Biochemist: The target is nicotinamide-nucleotide amidohydrolase PncC, from Pseudomonadota.

Target sequence: MDNTDGNGAGKAAALYLQEHELVLVTAESCTAGLIASRLASAPGAGRVLESAFVVYDPKAKHRHLGVKKATLERFNLTSEAVAVEMARGALSHSDANLAIANTGVADDTDAAIPAGTQCFAWAFRDGSRTQIFSETKRFNGDRNEIREAAADYALQQIAHYHRRFKA

Starting minibinder: LNLELEEDDDMMDVLAQLIAKMPDYVGSFTFTDADGNTYTFTRSHDGDGHMIIKVEHDGDVYIFEYH

Folding the sequences together gives this model.
């Protein structure tokens, strides 16, 4: 499938971010930059995408995003706890007001975590208020289909969680 | 409330222990870090069982929602 024809999520996200003055930073493990890439392909993305952190190694999550060592010891890397800390870290190392984090498994390499399981966090900041929503979702397909679906989902959920942040 | 805190723990260390060690805890407590910053943690659950943790510090509010 041609990426350009399938980028409805990126285009819709770019319009939403522009309309609502949101500026995105991403913290990506399993999606490996696909969230940022999908958004960057959309017209006007340069005004709403600040940066992206791609952090596979657990030590990199700590080193670059400040994910606590204790959290990495206590929780599976594919967990909402890790995703929440990745998102908070990305916000704190940026001027963005929205962070999206992803960690997950795209194949059957973790006996405790079913293949296709993805954990996300959406972190919004407005002045003195920060709210972070997390979610776990399992996707079907091969490794790349799972990673692409996860990236699209991360972008598709922006409007939903932003409305909850503003409520 | 039996958190195992270390000298240099901060807000996020407390948060991680709160969600890991006390899955059914509902209530509020305060934590003061090594720099003298005092945080009020409030943990509750919504109607779907999702964990909500609110952390307040010096006018700043953080709300964490876990599914």
């Amino acid at each position: 499938m041609d990426n350009t024809d399938g980028n409805g999520a990126g285009k819709a996200a770019a319009l939403y971010l522009q309309e609502h003055e949101l500026v995105l930073v991403t913290a990506e493990s399993c999606t490996a930059g696909l969230i940022a890439s999908r958004l960057a392909s959309a017209p006007g993305a340069g005004r709403v995408l600040e940066s992206a952190f791609v952090v596979y190694d657990p030590k990199a999550k700590h080193r670059h995003l400040g994910v606590k060592k204790a959290t990495l010891e206590r929780f599976n890397l594919t967990s909402e706890a890790v995703a929440v800390e990745m998102a908070r870290g990305a916000l704190s190392h940026s001027d963005a007001n929205l962070a999206i984090a992803n960690t997950g498994v795209a194949d059957d390499t973790d006996a405790a975590i079913p293949a296709g399981t993805q954990c996300f966090a959406w972190a919004f900041r407005d002045g003195s208020r920060t709210q972070i929503f997390s979610e776990t979702k399992r996707f079907n397909g091969d490794r790349n289909e799972i990673r692409e679906a996860a990236a699209d989902y991360a972008l598709q959920q922006i409007a939903h969680y932003h409305r909850r942040f503003k409520a | 409330l039996n958190l195992e805190l270390e000298e240099d723990d901060d807000m996020m260390d407390v948060l991680a222990q709160l969600i890991a060690k006390m899955p059914d805890y509902v209530g509020s407590f305060t934590f003061t870090d090594a720099d003298g910053n005092t945080y009020t943690f409030t943990r509750s659950h919504d109607g779907d069982g999702h964990m909500i943790i609110k952390v307040e510090h010096d006018g700043d509010v953080y709300i964490f929602e876990y599914h």

Structural biologist: All structures and binding changes here are computational predictions rather than measurements.

Biochemist: What does Ala20→Glu do in the binder's helix?

Structural biologist: Predicted affinity falls sharply. Ala20 rests against target Phe75. Glutamate keeps that contact, reaches target Ala81, and hydrogen-bonds to the backbone of Glu80 and Ala81. Other contacts shift, with binder Met12 leaving target Lys68 and binder Ile19 leaving Phe75, but there are gains too, so the contacts don't readily explain the drop.

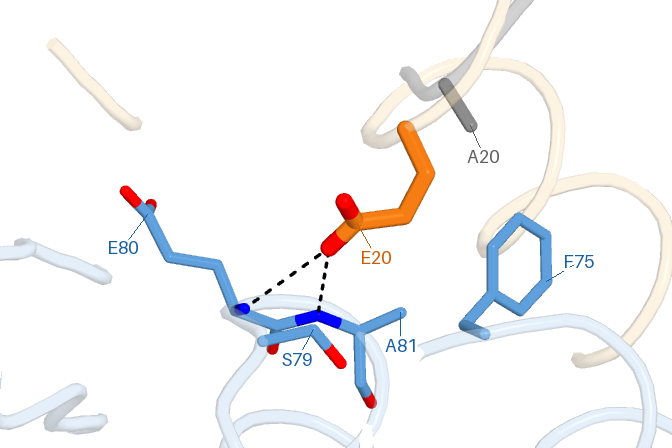
Ala20→Glu near target Phe75, Glu80 and Ala81, with the old binder overlaid on the new pose, the old side chain gray, the new one orange and target residues blue. These views use one predicted model apiece and draw its polar contacts as dashes; some don't hold up in repeat predictions, and the text doesn't count them.

Biochemist: And Asp10→Leu/Glu65→Gln, in a loop and the fourth strand?

Structural biologist: Predicted affinity falls. Binder Asp10 loses its salt bridge to target Lys68, and binder Glu65 its bridge to target Arg164. Gln65 keeps the backbone pairing and hydrogen-bonds to target Gln131, but that probably cannot replace the lost charge pairs.

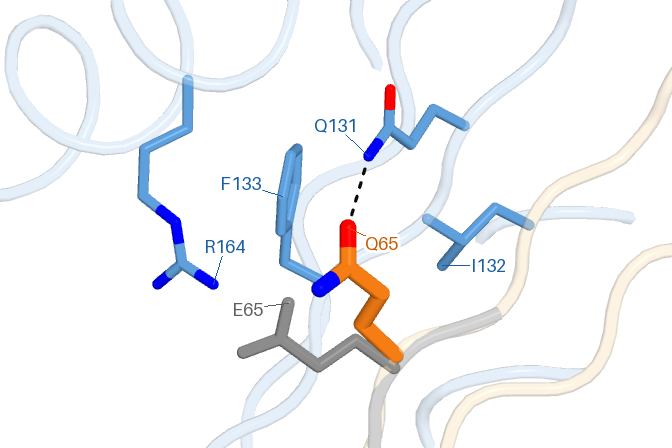
Glu65→Gln beside target Gln131, Phe133 and Arg164.

Biochemist: How does Ala16→Leu/Tyr62→Phe/Ile63→Leu/Tyr66→Val fare?

Structural biologist: It lowers predicted affinity. In the binder's helix, Leu16 fills space against target Thr71, Phe75, Ala81 and Glu85. Along the fourth strand, Phe62 adds contact with target Ile132 and Leu63 preserves the backbone pairing, but the shorter Val66 gives up tyrosine's packing against target Glu80 and Val84. No single edit can be blamed.

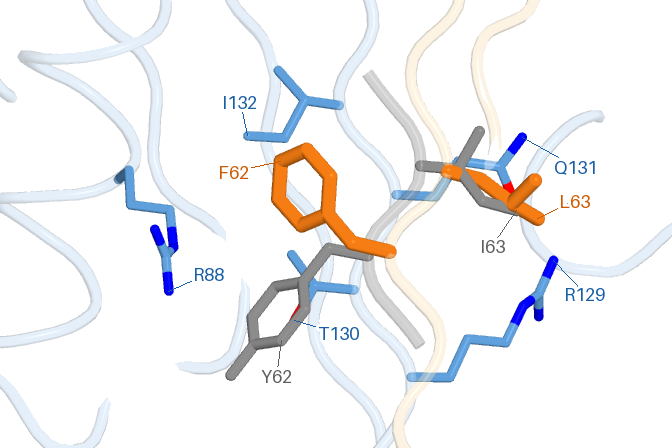
Tyr62→Phe/Ile63→Leu along target Thr130, Gln131 and Ile132.

Biochemist: What about Ala20→Glu/Tyr66→Lys?

Structural biologist: Predicted affinity rises, and this variant becomes the parent sequence. Binder Glu20 again bonds to the backbone of target Glu80 and Ala81, at the start of a helix, where a carboxylate is generally welcome. Binder Lys66 trades tyrosine's packing for a salt bridge to Glu80. Since Glu20 alone is harmful, the edit at 66 makes the difference, perhaps by relieving crowding or offsetting the nearby negative charges.

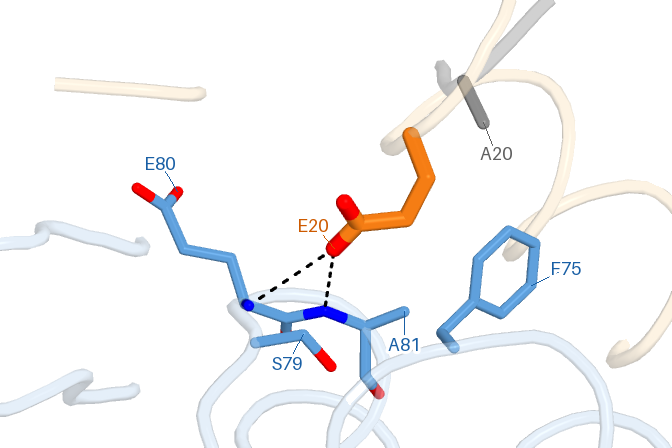
Ala20→Glu near target Phe75, Glu80 and Ala81, with the old binder overlaid on the new pose.

Biochemist: What happens with Lys21→Tyr in the helix?

Structural biologist: Predicted affinity is about level, so the parent sequence stays. Either side chain lies against target Phe75, and binder Ala16 now touches it too. An aromatic ring apparently offers little over lysine's aliphatic stem.

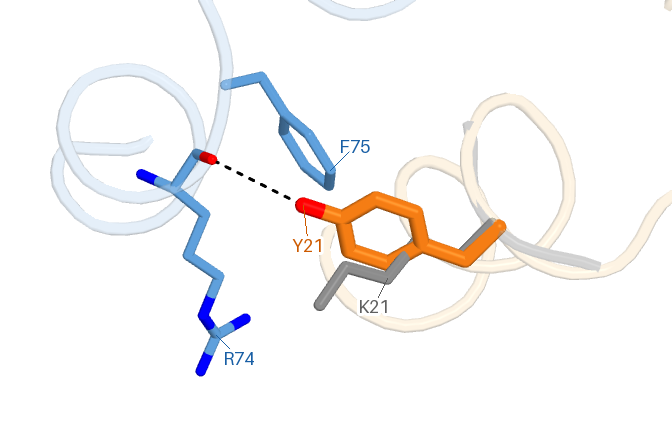
Lys21→Tyr beside target Arg74 and Phe75.

Biochemist: And Arg43→Val, in the second strand?

Structural biologist: Predicted affinity rises, and the edit is carried forward. Neither residue has a steady contact with the target. Binder Ala16 gains contact with target Phe75, while binder Ile19 draws away from target Glu80, Ala81 and Val84, which doesn't explain the gain. Valine favors strands and may stabilize the binder's fold, but that is an inference.

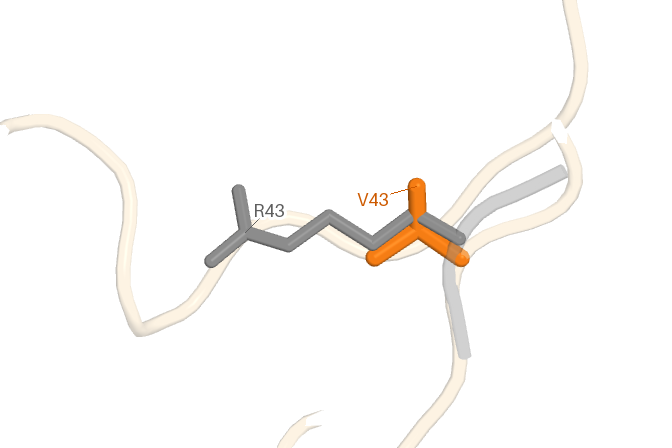
Arg43→Val, with no target residue close enough to draw.

Biochemist: What comes of Asp8→Glu/Val61→Gly/Glu65→Met/His67→Trp?

Structural biologist: A large fall in predicted affinity. Binder Gly61 loses valine's backbone hydrogen bonds to target Ser128 and Thr130, plausibly because flexible glycine frays the strand. Met65 touches target Arg164 but cannot form a salt bridge. At the binder's end, Trp67 adds packing against target Glu135 and His160, while loop position 8 only grazes target Lys68 either way.

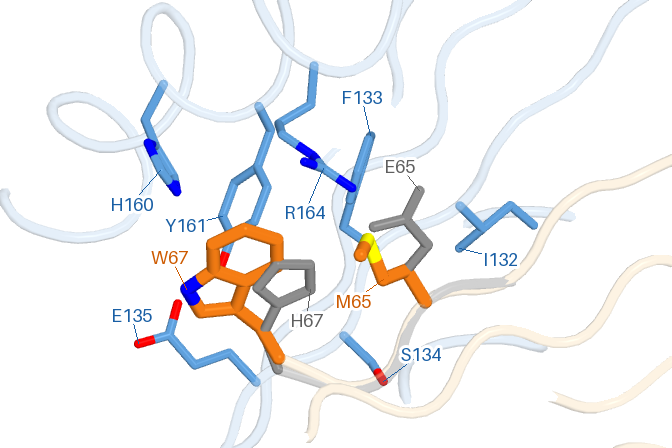
Glu65→Met/His67→Trp among target Phe133, Glu135, His160, Tyr161 and Arg164.

Biochemist: How about Ile19→Tyr/Lys21→Met/Glu65→Leu/Lys66→Asn?

Structural biologist: Predicted affinity falls steeply. The variant cannot be placed reliably on the target, so its contacts are unknown. The edits remove the charges that pair binder Glu65 with target Arg164 and binder Lys66 with target Glu80, and put a bulky ring in the helix, but their effects cannot be separated.

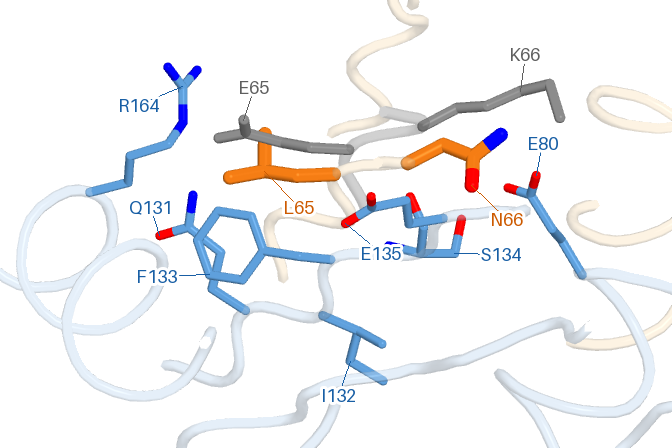
Glu65→Leu/Lys66→Asn near target Glu80, Gln131 and Arg164, with the variant overlaid on the earlier design's pose.

Biochemist: What does Leu15→Met/Ala16→Gly do in the helix?

Structural biologist: Predicted affinity hardly moves. Binder Met15 reaches target Val84, which leucine only brushes, while Gly16 loses alanine's contact with target Phe75. The changes may cancel, or both may matter little.

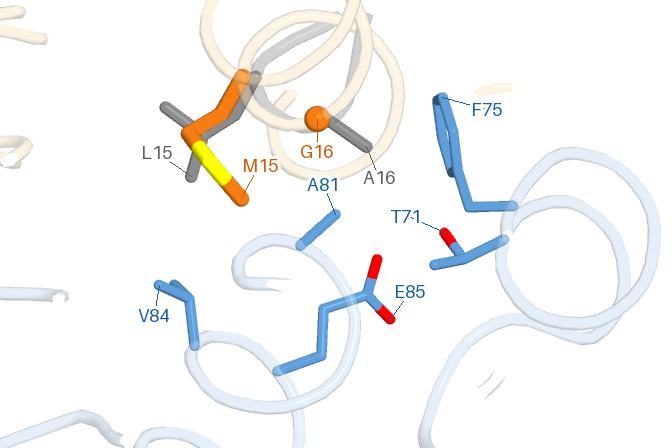
Leu15→Met/Ala16→Gly facing target Phe75, Ala81 and Val84.

Biochemist: And Ala16→Met/Val61→Tyr?

Structural biologist: Here predicted affinity falls. Binder Met16 extends beyond target Phe75 to Ala81 and Val84, and binder Tyr61 keeps its backbone bonds while leaning on target Arg129. Those contacts don't explain the loss, though they show that extra packing need not help.

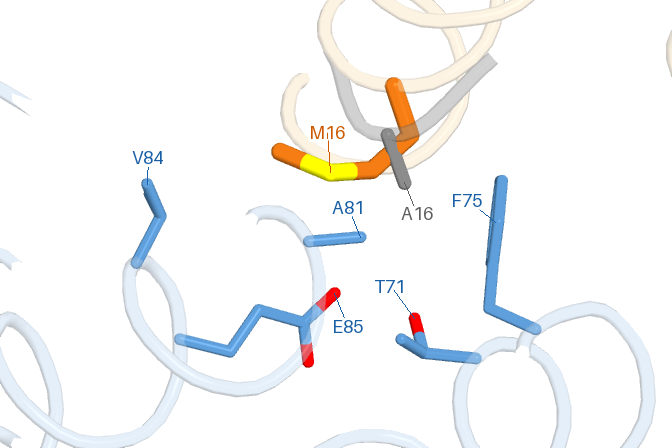
Ala16→Met near target Phe75, Ala81 and Val84.

Biochemist: What is the effect of Glu20→Ala/Ile63→Thr?

Structural biologist: Predicted affinity drops. Binder Ala20 still touches target Phe75 but cannot hydrogen-bond to the backbone of Glu80 and Ala81, and binder Lys21 slips off Phe75. Thr63 keeps isoleucine's strand pairing and its contact with target Gln131. That points toward position 20, without isolating it.

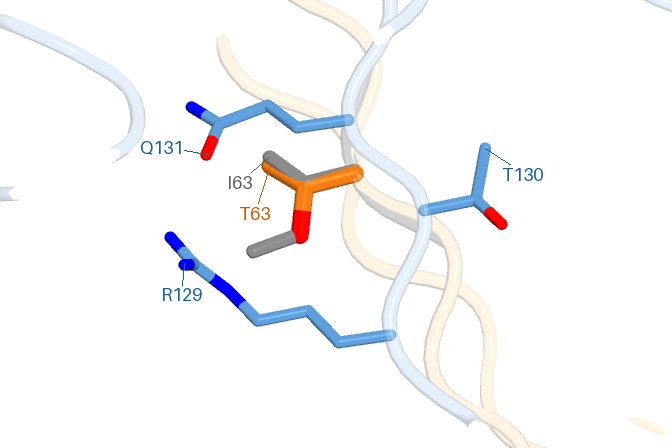
Ile63→Thr beside target Arg129, Thr130 and Gln131.

Biochemist: What about Ile19→Leu?

Structural biologist: Predicted affinity is essentially unchanged. Both isomers sit in the binder's helix and only skim target Ala81 and Val84, so their branching probably matters little.

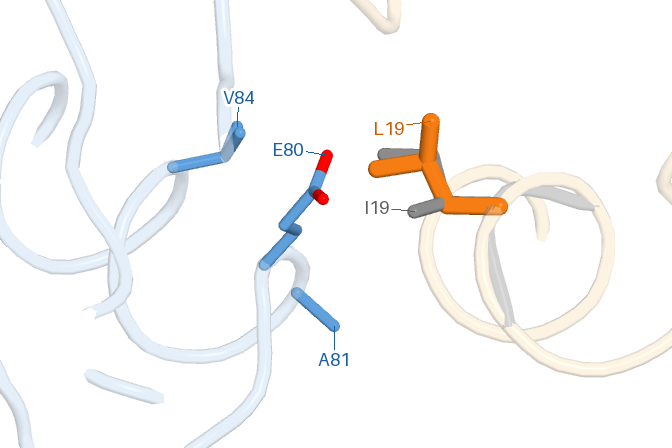
Ile19→Leu near target Glu80, Ala81 and Val84.

Biochemist: And Glu20→Ala/His67→Arg?

Structural biologist: This pair lowers predicted affinity greatly. Binder position 20 again loses its hydrogen bonds to the target helix. Arg67 keeps the backbone bond to target Ser134 and the contact with Tyr161, but lies against target Glu135 instead of Arg164. A positive charge near that arginine may add to the cost.

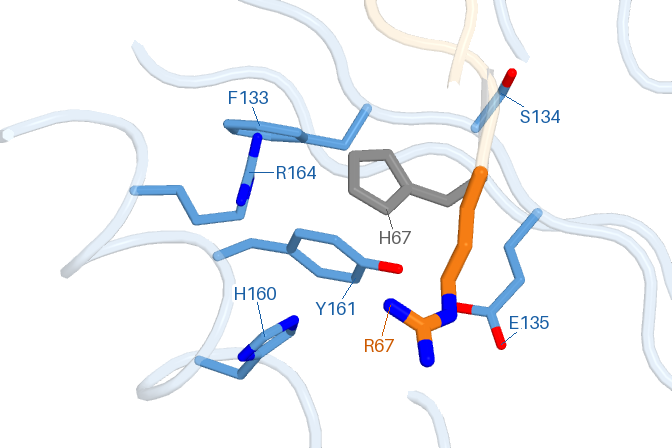
His67→Arg among target Ser134, Glu135, Tyr161 and Arg164.

Biochemist: What does Lys66→Tyr do by itself?

Structural biologist: Predicted affinity falls a long way. The salt bridge to target Glu80 disappears, and the tyrosine settles against target Ser134. Binder Glu20 also loses its bond to the Glu80 backbone, and binder Asp13 its bridge to target Arg74. As in the first variant, Glu20 and Tyr66 seem to suit each other poorly.

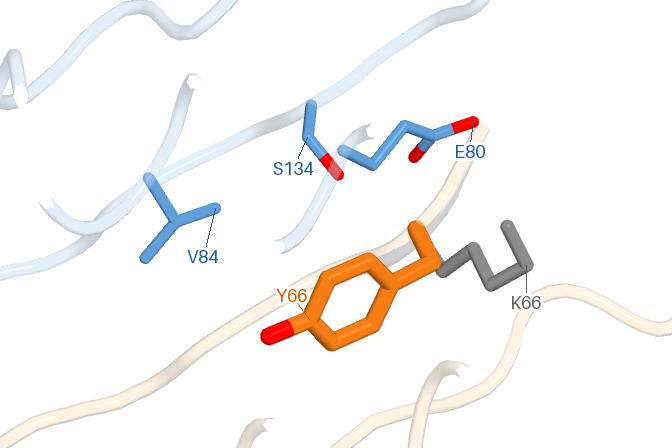
Lys66→Tyr near target Glu80, Val84 and Ser134.

Biochemist: How does Asp9→Ala/Leu15→Val/Lys21→Leu/Tyr62→Glu compare?

Structural biologist: Predicted affinity rises, making this the parent sequence. Binder Glu62 exchanges tyrosine's contact with target Thr130 for a salt bridge to target Arg88, and Leu21 offers a hydrophobic side chain to target Phe75. Ala9, in a loop, gives up a bridge to target Arg74, and Val15 has no steady contact. The new charge pair is a plausible contributor, but the gain belongs to the set.

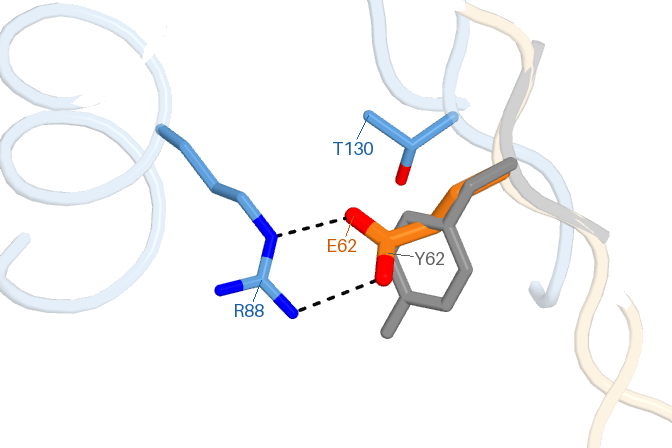
Tyr62→Glu beside target Arg88 and Thr130.

Biochemist: What about Gln17→Tyr/Val61→Thr?

Structural biologist: There is little change in predicted affinity. In the binder's helix, Tyr17 rests on target Arg74, which glutamine scarcely reaches, and strand residue Thr61 keeps the backbone bonds to target Ser128 and Thr130. Neither edit is kept.

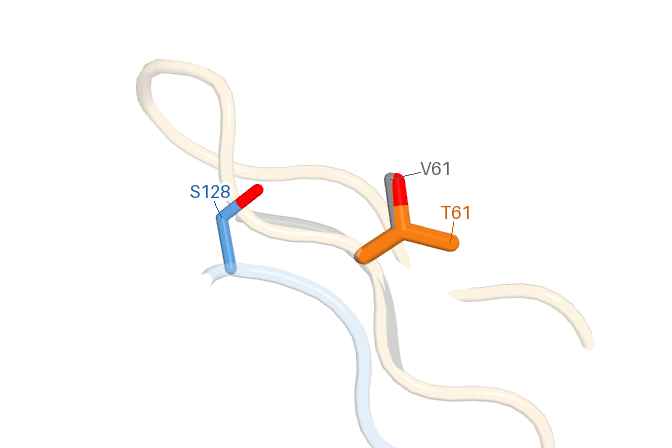
Val61→Thr beside target Ser128.

Biochemist: And Val61→Thr alone?

Structural biologist: Predicted affinity again holds steady, with the same backbone bonds. Both residues are beta-branched and comfortable in strands, which probably makes them interchangeable here. It also suggests that Tyr17 adds little.

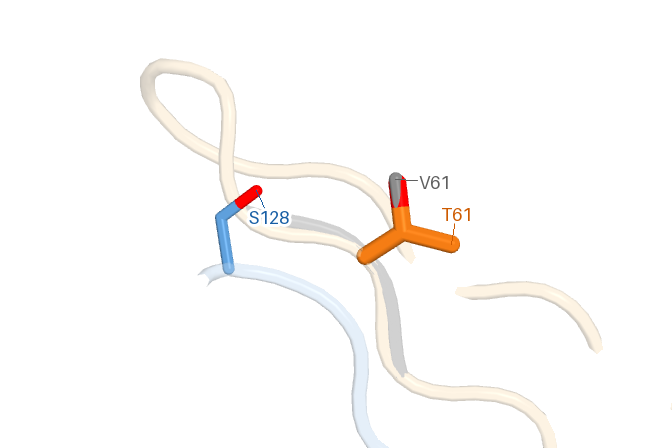
Val61→Thr with target Ser128 alongside.

Biochemist: What happens with Ile19→Lys/Asp60→Gln/Val61→Met/Phe64→Leu?

Structural biologist: Predicted affinity falls. Binder Phe64 spans target Val84 and Ile132, whereas the smaller leucine reaches only Ile132. Binder Lys19 makes only glancing contact, and Glu20 loses its bond to the backbone of target Glu80. In the binder's strand, Gln60 gains contact with target Ser128 and Met61 stays paired. Reduced hydrophobic packing is one possible cause among these.

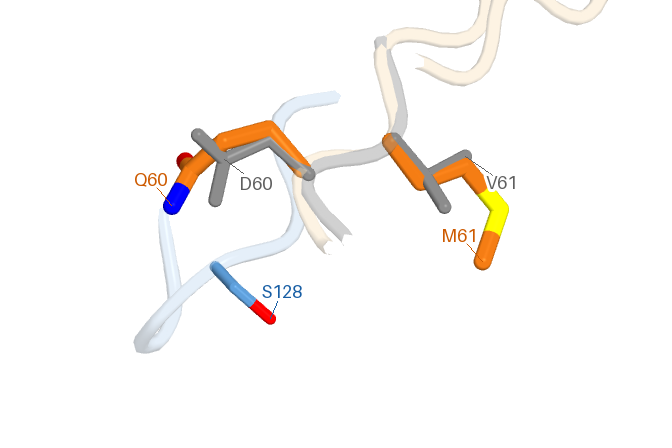
Asp60→Gln/Val61→Met beside target Ser128.

Biochemist: And Lys66→Thr?

Structural biologist: Predicted affinity stays about the same, and lysine is retained. Threonine loses the salt bridge and hardly reaches target Glu80 or Ser134. The bridge therefore looks dispensable here, and the earlier benefit of Tyr66→Lys may come mostly from removing tyrosine when Glu20 is present.

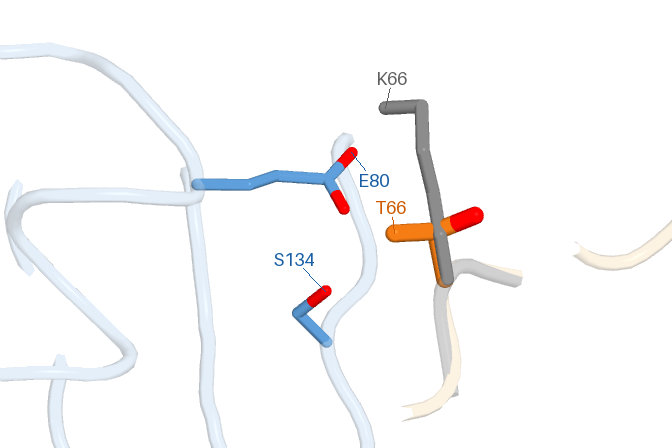
Lys66→Thr near target Glu80 and Ser134.

Biochemist: Which design is best overall?

Structural biologist: The one carrying Asp9→Ala/Leu15→Val/Ala20→Glu/Lys21→Leu/Arg43→Val/Tyr62→Glu/Tyr66→Lys. Its predicted affinity is far above that of the start, and its interface is modelled with confidence.

Final sequence: LNLELEEDADMMDVVAQLIELMPDYVGSFTFTDADGNTYTFTVSHDGDGHMIIKVEHDGDVEIFEKH

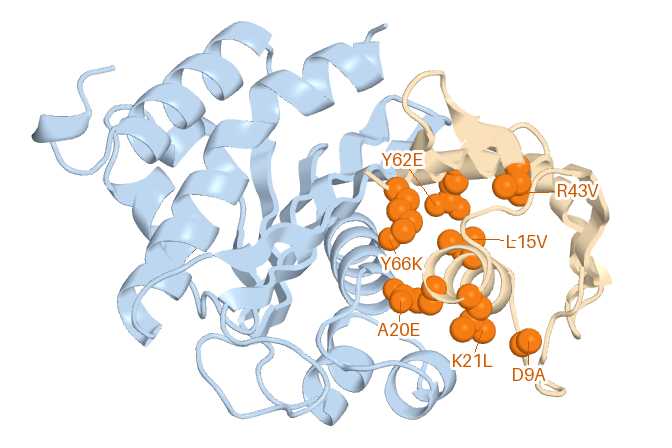
The whole final complex, with the target pale blue, the binder pale orange and side chains that differ from the start as orange spheres.

Biochemist: So what does this target want from a binder?

Structural biologist: The predictions favor a strand whose backbone, at binder positions 61, 63, 65 and 67, pairs with target Ser128 through Ser134. Valine or threonine suits 61, and Phe64 covers target Val84 and Ile132. Acidic side chains meet the target's basic ones: binder Glu62 with Arg88, Glu65 with Arg164, and Asp10 and Asp13 with Lys68.

On the binder's helix, they favor Glu20 against the backbone of target Glu80 and Ala81, provided position 66 holds something like lysine or threonine, and a side chain at 21 that can lie on target Phe75. Away from the interface, valine is preferred to arginine at 43.

The clearest thing to avoid is Glu20 together with Tyr66. Glycine at 61, leucine at 64, an uncharged residue at 65, arginine at 67 and added bulk at 16 also accompany lower predicted affinity, though each appears only alongside other edits.